Side-chain requirements of an antibody Fv designed against an Enterococcus Se/S carrier-like protein

The surface covered by this antibody Fv comprises one face of a helix, the short loop leading into it, a longer loop rich in small residues and parts of the neighbouring strands. It belongs to a putative Se/S carrier protein-like domain-containing protein from Enterococcus. All structures and binding effects described here are computed, not measured.

Target sequence: MVKEWLIVTFETEYDALHFSNLCKQAKLEGRLMPIPRKLSAGCGISWRAEPELESAIQVLIQQHSTDLSCEVVKINL

Starting design: VH: QVQLVQSGAEVKKPGASVKVSCKASGYTFTISIIHWVRQAPGQGLEWMGRINFKRGTIKYAPRLQDRVTMTRDTSTSTVYMELSSLRSEDTAVYYCARSHRFDQMGYWGQGTTVTVSS VL: DVVMTQSPLSLPVTLGQPASISCKSSQSSLEEDGFSLLHWFQQRPGQSPRRLIYKTSNRDSGVPDRFSGSGSGTDFTLKISRVEAEDVGVYYCMQEIVKSYTFGQGTRLEIK

Modelled complex:
């Protein structure tokens, strides 16, 4: 069964860990997971959450645009 | 099967510049992070910086940021590292290395020897 | 900035004996779910470096299980349970912090 997810992919493993910590501080639910096979990025760690969090995630990313290198996509998994 | 092939050895005088190339053999760099690492004779490894091949974004090591320039050519799957204002202490073997997905600095080029001497 | 300090810098070992290499960072890596961005590389004489251990304790494919990594925060260790002749070379720790990478100065392992 296919479900839409919000996926954040990262340039480096540092970006992934940094992002995860920022989400914890902001109480944004999600988790780190292996990057889905459909996607490619600089590192093999991605972050997954419900699609409804997209607006909050984009705000967080914008606030940290100088210290995060990441991309947000919604995909069916 | 995957190899990173670097340009040949260079001999330079102090004050000159050197440009080293790194090309993927058998595939393209479309979504890869390419690092440059150097090693002076008898010394350890020094990370110089990285370039995101797809986006063209770069992070330089702070110690070298005023002298190093990294570029890429998407049509030839090639990245370049140029070091200017060469000094004798820049004599080293220069390596490129690739990070992609789970493979983090897992493929290294053969190295390019740059010698800076009067 | 970030400094990675390895000890010892020279490590002569008798074949079959254990070896231990320490790596200390001037700055802590981010940690989540027990993993740190601390990696170990081996460079055999005349060769390009090869990654052995990633994220503190995970062995790369093809790395013998006599190699193990441990540590957290700023203190990390690479152990070789029984040194073999093929283990001769220089071992580097490397840490990723703020999208930069820093190598330790290296530990030369030799058979005495």
């Amino acid at each position: 069964m296919v479900k839409e997810w919000l996926i954040v992919t990262f340039e480096t493993e540092y970006d992934a860990l940094h992002f995860s910590n920022l989400c914890k501080q902001a109480k944004l639910e999600g988790r780190l997971m292996p990057i889905p096979r459909k996607l490619s990025a600089g590192c093999g760690i991605s972050w997954r959450a419900e699609p409804e969090l997209e607006s909050a995630i984009q705000v967080l990313i914008q606030q940290h645009s100088t210290d995060l290198s990441c991309e947000v996509v919604k995909i069916n998994l | 099967q995957v190899q990173l092939v670097q340009s040949g050895a260079e001999v330079k005088k102090p004050g000159a510049s050197v440009k080293v190339s790194c090309k993927a053999s058998g595939y393209t760099f479309t979504i890869s992070i390419i690092h440059w690492v150097r090693q002076a004779p008898g010394q350890g490894l020094e990370w110089m910086g990285r370039i995101n091949f797809k986006r063209g974004t770069i992070k330089y090591a702070p110690r070298l940021q005023d002298r190093v320039t990294m570029t890429r050519d998407t049509s030839t799957s090639t990245v370049y590292m140029e070091l200017s204002s060469l000094r004798s202490e820049d004599t080293a073997v220069y390596y490129c290395a690739r990070s992609h997905r789970f493979d983090q600095m897992g493929y290294w080029g053969q190295g390019t020897t740059v010698t800076v001497s009067s | 900035d970030v400094v990675m300090t390895q000890s010892p810098l020279s490590l002569p070992v008798t074949l079959g004996q254990p070896a231990s290499i320490s790596c200390k960072s001037s700055q802590s890596s981010l940690e989540e779910d027990g993993f740190s961005l601390l990696h170990w590389f081996q460079q055999r004489p005349g060769q390009s470096p090869r990654r052995l251990i990633y994220k503190t304790s995970n062995r790369d494919s093809g790395v013998p299980d006599r190699f193990s990594g441990s540590g957290s925060g700023t203190d990390f260790t690479l152990k070789i349970s029984r040194v073999e002749a093929e283990d001769v070379g220089v071992y580097y720790c490397m840490q990723e912090i703020v999208k930069s990478y820093t190598f330790g100065q290296g530990t030369r392992l030799e058979i005495k």

Residues are numbered sequentially along each chain, without an antibody numbering scheme. Binder residues are marked heavy or light, and all others belong to the target. Each mutant is built on and compared with the baseline, the best design up to that point.

Heavy S99K, in CDR-H3, is predicted to be severely damaging. The serine only grazes target G42, and with lysine the Fv cannot be placed reliably on the target. A long, charged side chain may not fit so near the target loop. Serine is retained.

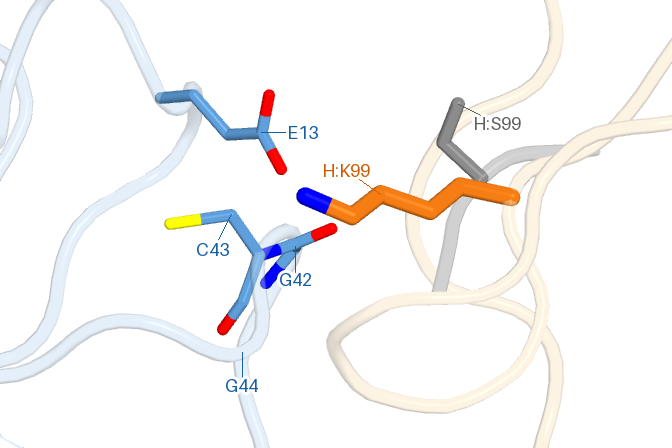
Heavy S99K overlaid on the baseline pose, with the old side chain in gray, the new one in orange, and target E13, G42, C43 and G44 in blue. Only one of the repeated predictions is pictured each time, with dashes for its possible hydrogen bonds; the discussion ignores those that don't recur across predictions.

The double mutant heavy R101F/Q104V is less likely to bind, by the model. In the baseline, heavy R101 lies against target I35 and S40, hydrogen-bonds to the backbone of L39, and pairs its own backbone with A41, G42 and G44. Heavy Q104 bonds to the G42 backbone and touches C43. Neither replacement side chain can make such hydrogen bonds, a plausible cost, but the mutant's pose is uncertain and the two effects cannot be separated. Both mutations are dropped.

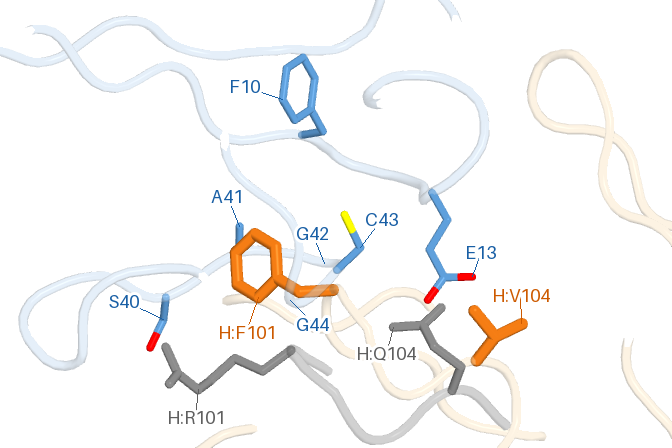
Heavy R101F/Q104V overlaid on the baseline pose, near target F10, E13 and S40 to G44.

In CDR-H1, heavy I33H is predicted to be strongly damaging. Isoleucine rests against target E11 and G42, bridging the two loops, whereas histidine yields no dependable complex. Its flat, polar ring may suit this space poorly, and the baseline stands.

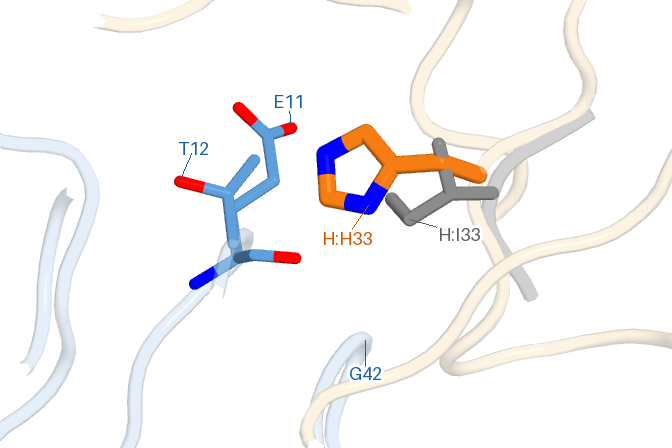
Heavy I33H overlaid on the baseline pose, with target E11, T12 and G42.

Heavy I33M is also far less likely to bind, by the model, and is discarded. Methionine keeps the position nonpolar, yet no trustworthy pose emerges. This suggests that the fit against target E11 and G42 depends on the compact, branched shape of isoleucine as well as its hydrophobicity.

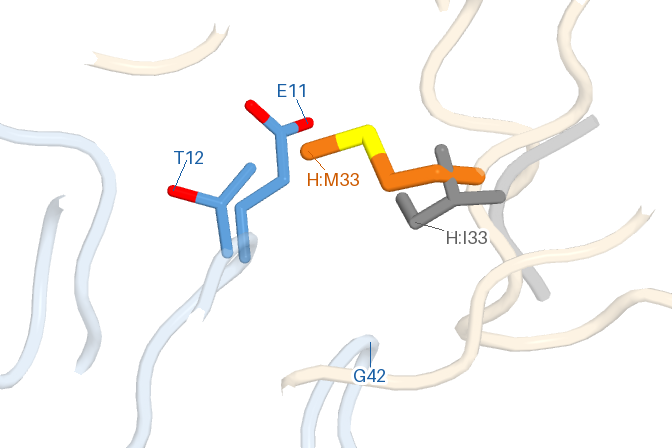
Heavy I33M overlaid on the baseline pose, beside target E11, T12 and G42.

Heavy I31D, in the same CDR, is predicted to be advantageous and enters the baseline. Aspartate preserves the isoleucine's contacts with target S40 and A41, and its backbone now hydrogen-bonds to that of G42. Elsewhere, heavy H100 gains a hydrogen bond to S40, while salt bridges form between heavy K54 and target E71 and between light K99 and target D15. A short polar residue may let the Fv settle more closely against the exposed loop.

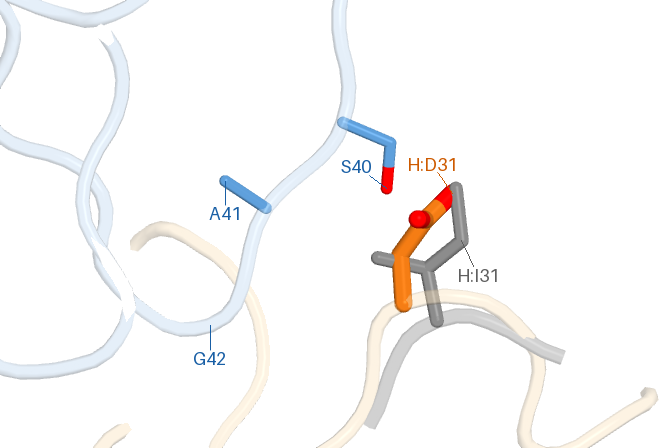
Heavy I31D with target S40, A41 and G42.

By the model, heavy F102M makes binding much less likely. The CDR-H3 phenylalanine lies against target P34, I35 and G44, and the methionine mutant has no well-defined placement. Aromatic rings often stack well on proline and on the bare backbone of glycine, which a flexible chain may fail to reproduce. Phenylalanine stays.

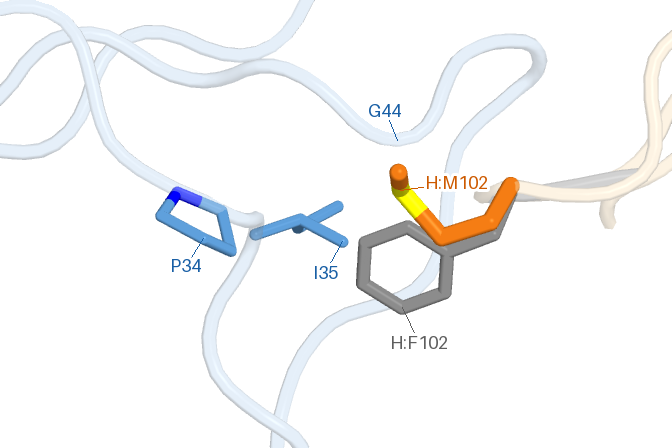
Heavy F102M with target P34, I35 and G44.

Heavy F102S is predicted to be damaging and is likewise set aside. Serine keeps only a marginal contact with target G44. Heavy R101 also loses its contact with S40 and a hydrogen bond to the P36 backbone, and heavy Q104 separates from C43, so the ring appears to brace its neighbours. The contacts do not explain why serine costs less than methionine.

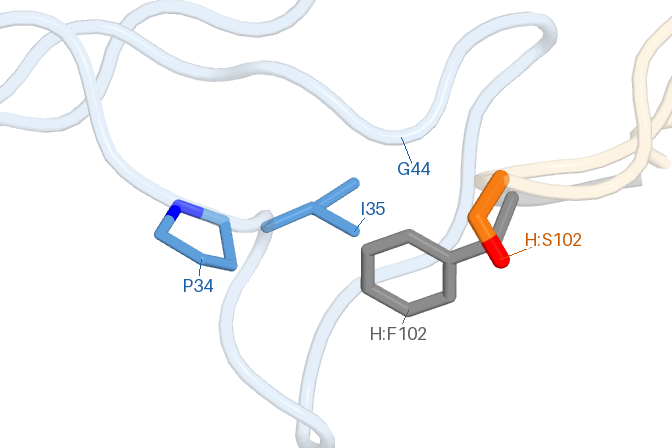
Heavy F102S beside target P34, I35 and G44.

Repeated on the baseline that carries heavy D31, heavy I33H is again predicted to be severely damaging. The isoleucine's packing against target E11 and G42 gives way to an unresolved pose. The nearby aspartate does not appear to relax the requirement at this position, and isoleucine is kept.

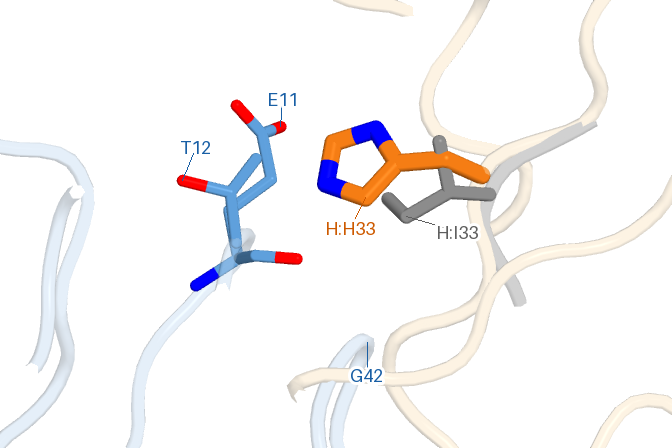
Heavy I33H overlaid on the pose of the heavy D31 baseline, with target E11, T12 and G42.

The CDR-L3 mutant light V98L is more likely to bind, by the model, and becomes the baseline. Both valine and leucine touch target Y14 on the helix. With leucine present, light I97 also meets that ring, and light E96 gains a hydrogen bond to the backbone of target E13. The longer side chain probably seats the whole CDR better around the tyrosine.

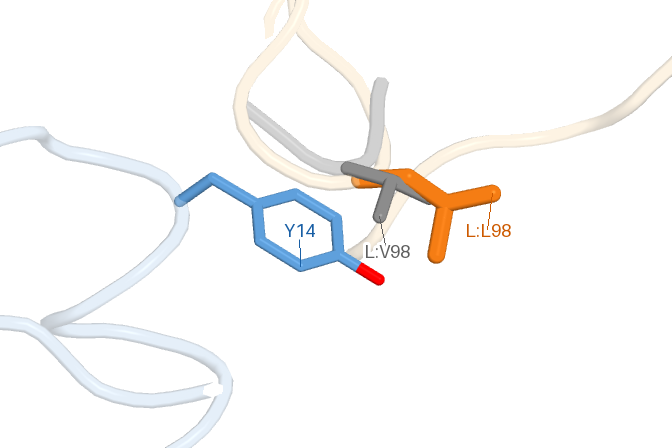
Light V98L with target Y14.

Heavy R101S is predicted to be highly damaging and is not kept. Serine still hydrogen-bonds to the backbone of target A41 and G44, but gives up the arginine's packing against I35 and S40 and its bonds to the P36 and L39 backbone. Heavy H100 loses its bond to S40, and light K99 replaces light I97 in contact with Y14. Main-chain pairing thus seems insufficient without a side chain that reaches along the target loop.

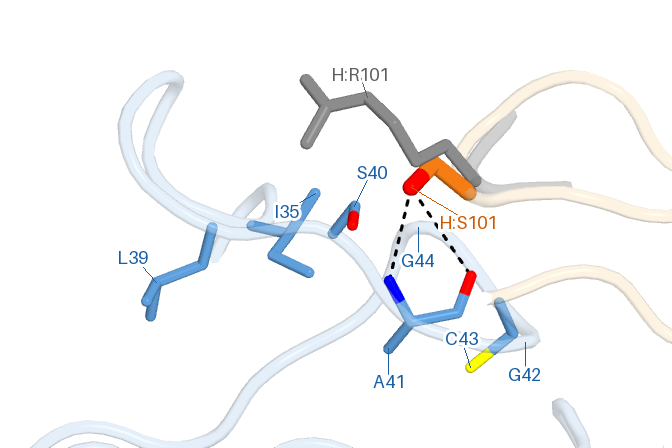
Heavy R101S with target I35 and the loop from L39 to G44.

With light L30T in CDR-L1, the Fv is far less likely to bind, by the model. Leucine covers target Y14, L17 and H18 on the helix, while threonine makes no lasting contact. Light E32 also loses its hold on target L17 and L32, and light E96 its bond to the E13 backbone. Threonine is probably too short and polar for this patch, so leucine remains.

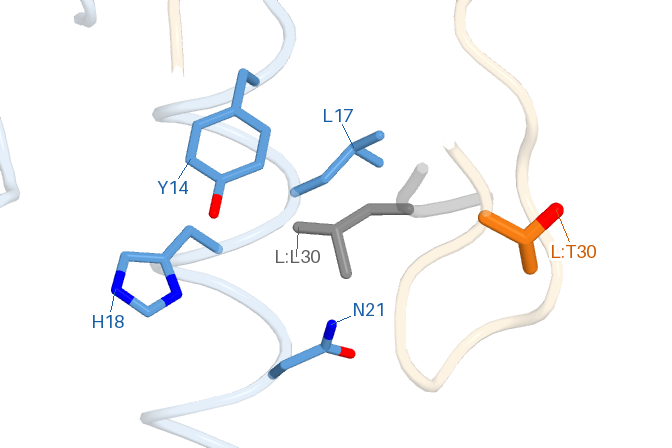
Light L30T with target Y14, L17, H18 and N21.

The combination heavy R50S/light S29R is predicted to be severely damaging. Heavy R50, in CDR-H2, forms a salt bridge with target E11 and touches T12, and serine does neither. Light position 29 merely trades a glancing contact with Y14 for one with L17. Also lost are the heavy T57 bond to E11, the heavy Q104 contact with C43 and the light L30 contact with Y14. Reduced support for E11 is a plausible cause, although either mutation could contribute. Neither is retained.

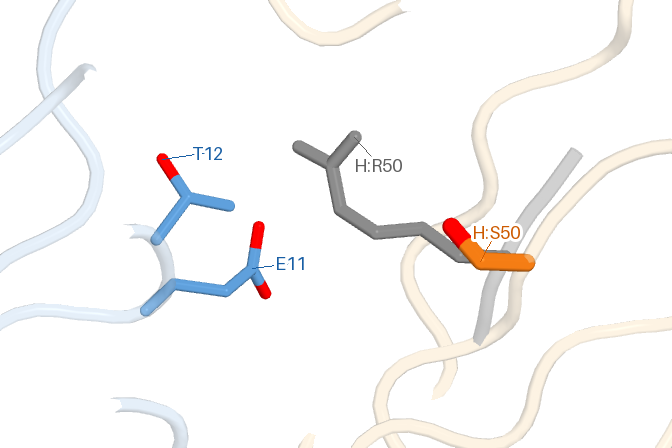
Heavy R50S with target E11 and T12.

Heavy R50Y is predicted to be advantageous and is carried forward. Tyrosine replaces the salt bridge to target E11 with a hydrogen bond and lies against both E11 and T12, although light I97 loosens from Y14. Positive charge therefore seems dispensable here. A large residue that can both cover the glutamate and donate a hydrogen bond to it appears to serve better.

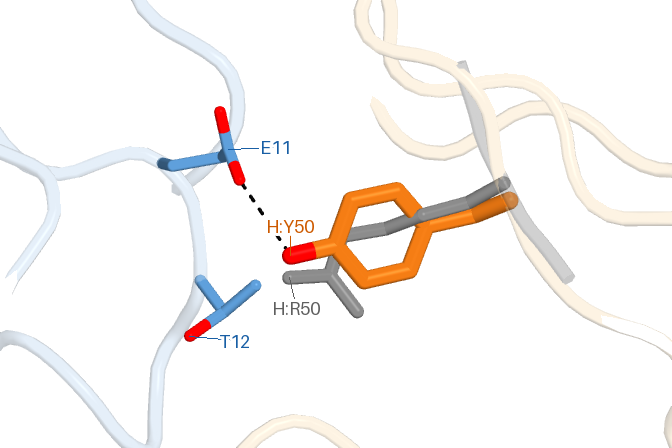
Heavy R50Y beside target E11 and T12.

Light F35Y, in CDR-L1, is predicted to be tolerated, with no clear gain or loss. The phenylalanine has no persistent target contact in the current baseline. Tyrosine reaches target L17, L32 and I45, and light D33 gains a salt bridge with target K24. Why these added contacts bring no benefit is unclear, and the baseline keeps phenylalanine.

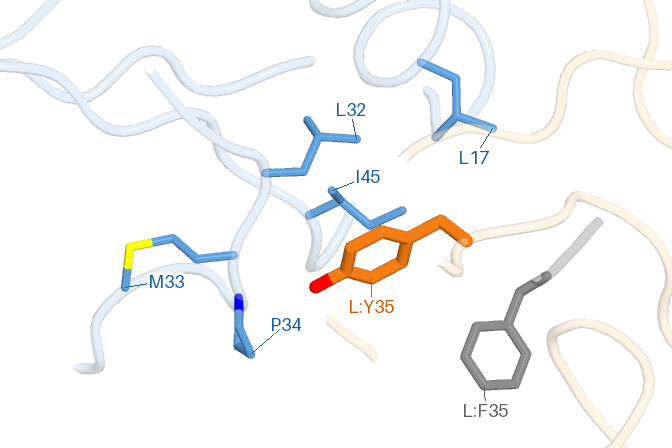
Light F35Y, with the baseline overlaid on the mutant pose, near target L17, L32, M33, P34 and I45.

Together, heavy H100Y/light E32Y make binding more likely, by the model, and both join the baseline. Heavy Y100 packs against target S40, to which histidine had hydrogen-bonded. Light Y32 keeps the glutamate's contacts with target L17 and L32 but forgoes its salt bridge to K24. Meanwhile, light K55 gains a salt bridge with target E13, and heavy R101 loses contact with I35. An aromatic ring may suit the target leucines better than a carboxylate does, but neither mutation is tested alone, so the gain belongs to the pair.

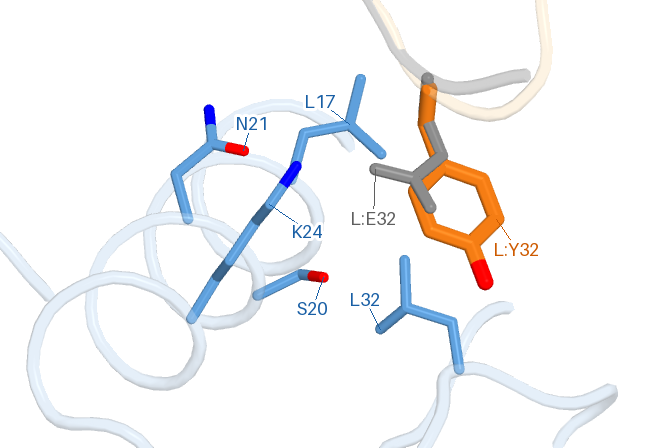
Light E32Y with target L17, S20, N21, K24 and L32.

Light E96A is predicted to be damaging. The glutamate sits near the like charge of target E13, but it hydrogen-bonds to the backbone of E13 and Y14 and rests against Y14. Alanine only brushes Y14, and the salt bridge from light K55 to E13 disappears. Backbone amides at the start of a helix are good partners for a carboxylate, which probably outweighs the repulsion. Glutamate is retained.

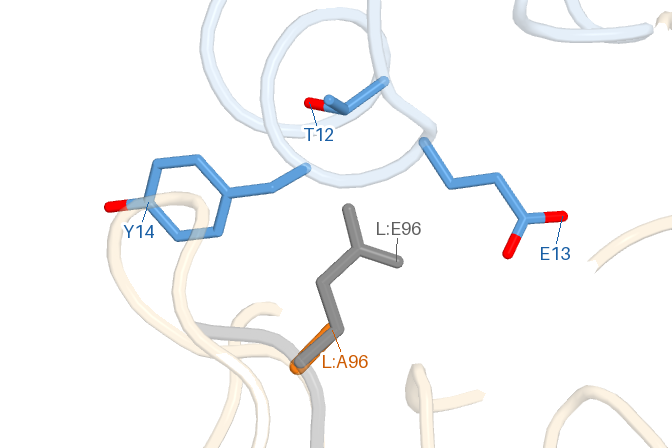
Light E96A with target T12, E13 and Y14.

The neighbouring mutation light I97M leaves the Fv about as likely to bind, by the model. Isoleucine and methionine each make only faint contact with target Y14, suggesting a peripheral position that accepts either shape. The baseline is unchanged.

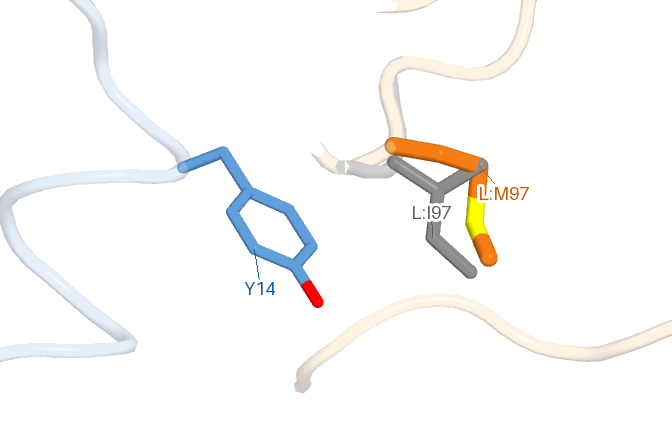
Light I97M with target Y14.

The best design overall carries heavy I31D/R50Y/H100Y and light E32Y/V98L. Its predicted interface is confident, and by the model it is far more likely to bind than the starting design.

Final design: VH: QVQLVQSGAEVKKPGASVKVSCKASGYTFTDSIIHWVRQAPGQGLEWMGYINFKRGTIKYAPRLQDRVTMTRDTSTSTVYMELSSLRSEDTAVYYCARSYRFDQMGYWGQGTTVTVSS VL: DVVMTQSPLSLPVTLGQPASISCKSSQSSLEYDGFSLLHWFQQRPGQSPRRLIYKTSNRDSGVPDRFSGSGSGTDFTLKISRVEAEDVGVYYCMQEILKSYTFGQGTRLEIK

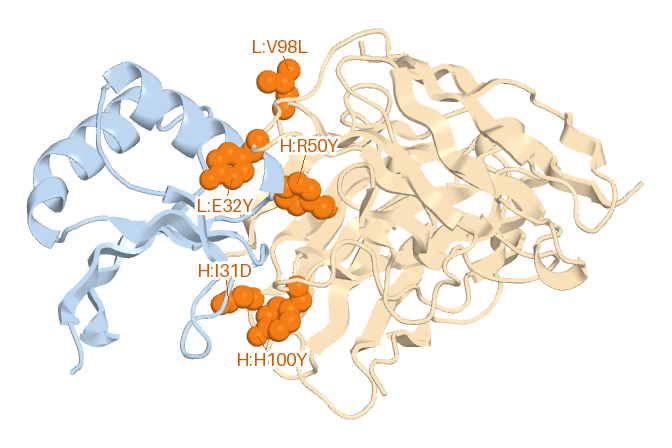
The whole final complex, with the target in pale blue, the binder in pale orange and the side chains that differ from the start as orange spheres.

The predictions favour a binder whose heavy chain follows the target from P34 to G44, largely by recognising its backbone. This calls for a long hydrogen-bond donor at heavy R101 and an aromatic ring at heavy F102, accompanied by the bond from heavy Q104 to G42. The branched heavy I33, the small heavy S99 and the short, polar heavy D31 are preferred close to this loop. Target E11 is best met by the ring and hydroxyl of heavy Y50, alongside hydrogen bonds from heavy N52 and T57.

On the helix, the predictions favour leucines at light 30 and 98 around target Y14, and a carboxylate at light 96 for the exposed backbone. Tyrosines at heavy 100 and light 32 are favoured as a pair, while heavy R55, light K55 and light K99 complement the target's acidic residues. Light 35 and 97 accept the conservative changes tried. The changes to avoid are a long, charged residue at heavy 99, histidine or methionine at heavy 33, loss of the ring at heavy 102, and shorter side chains at heavy 101, light 30 or light 96.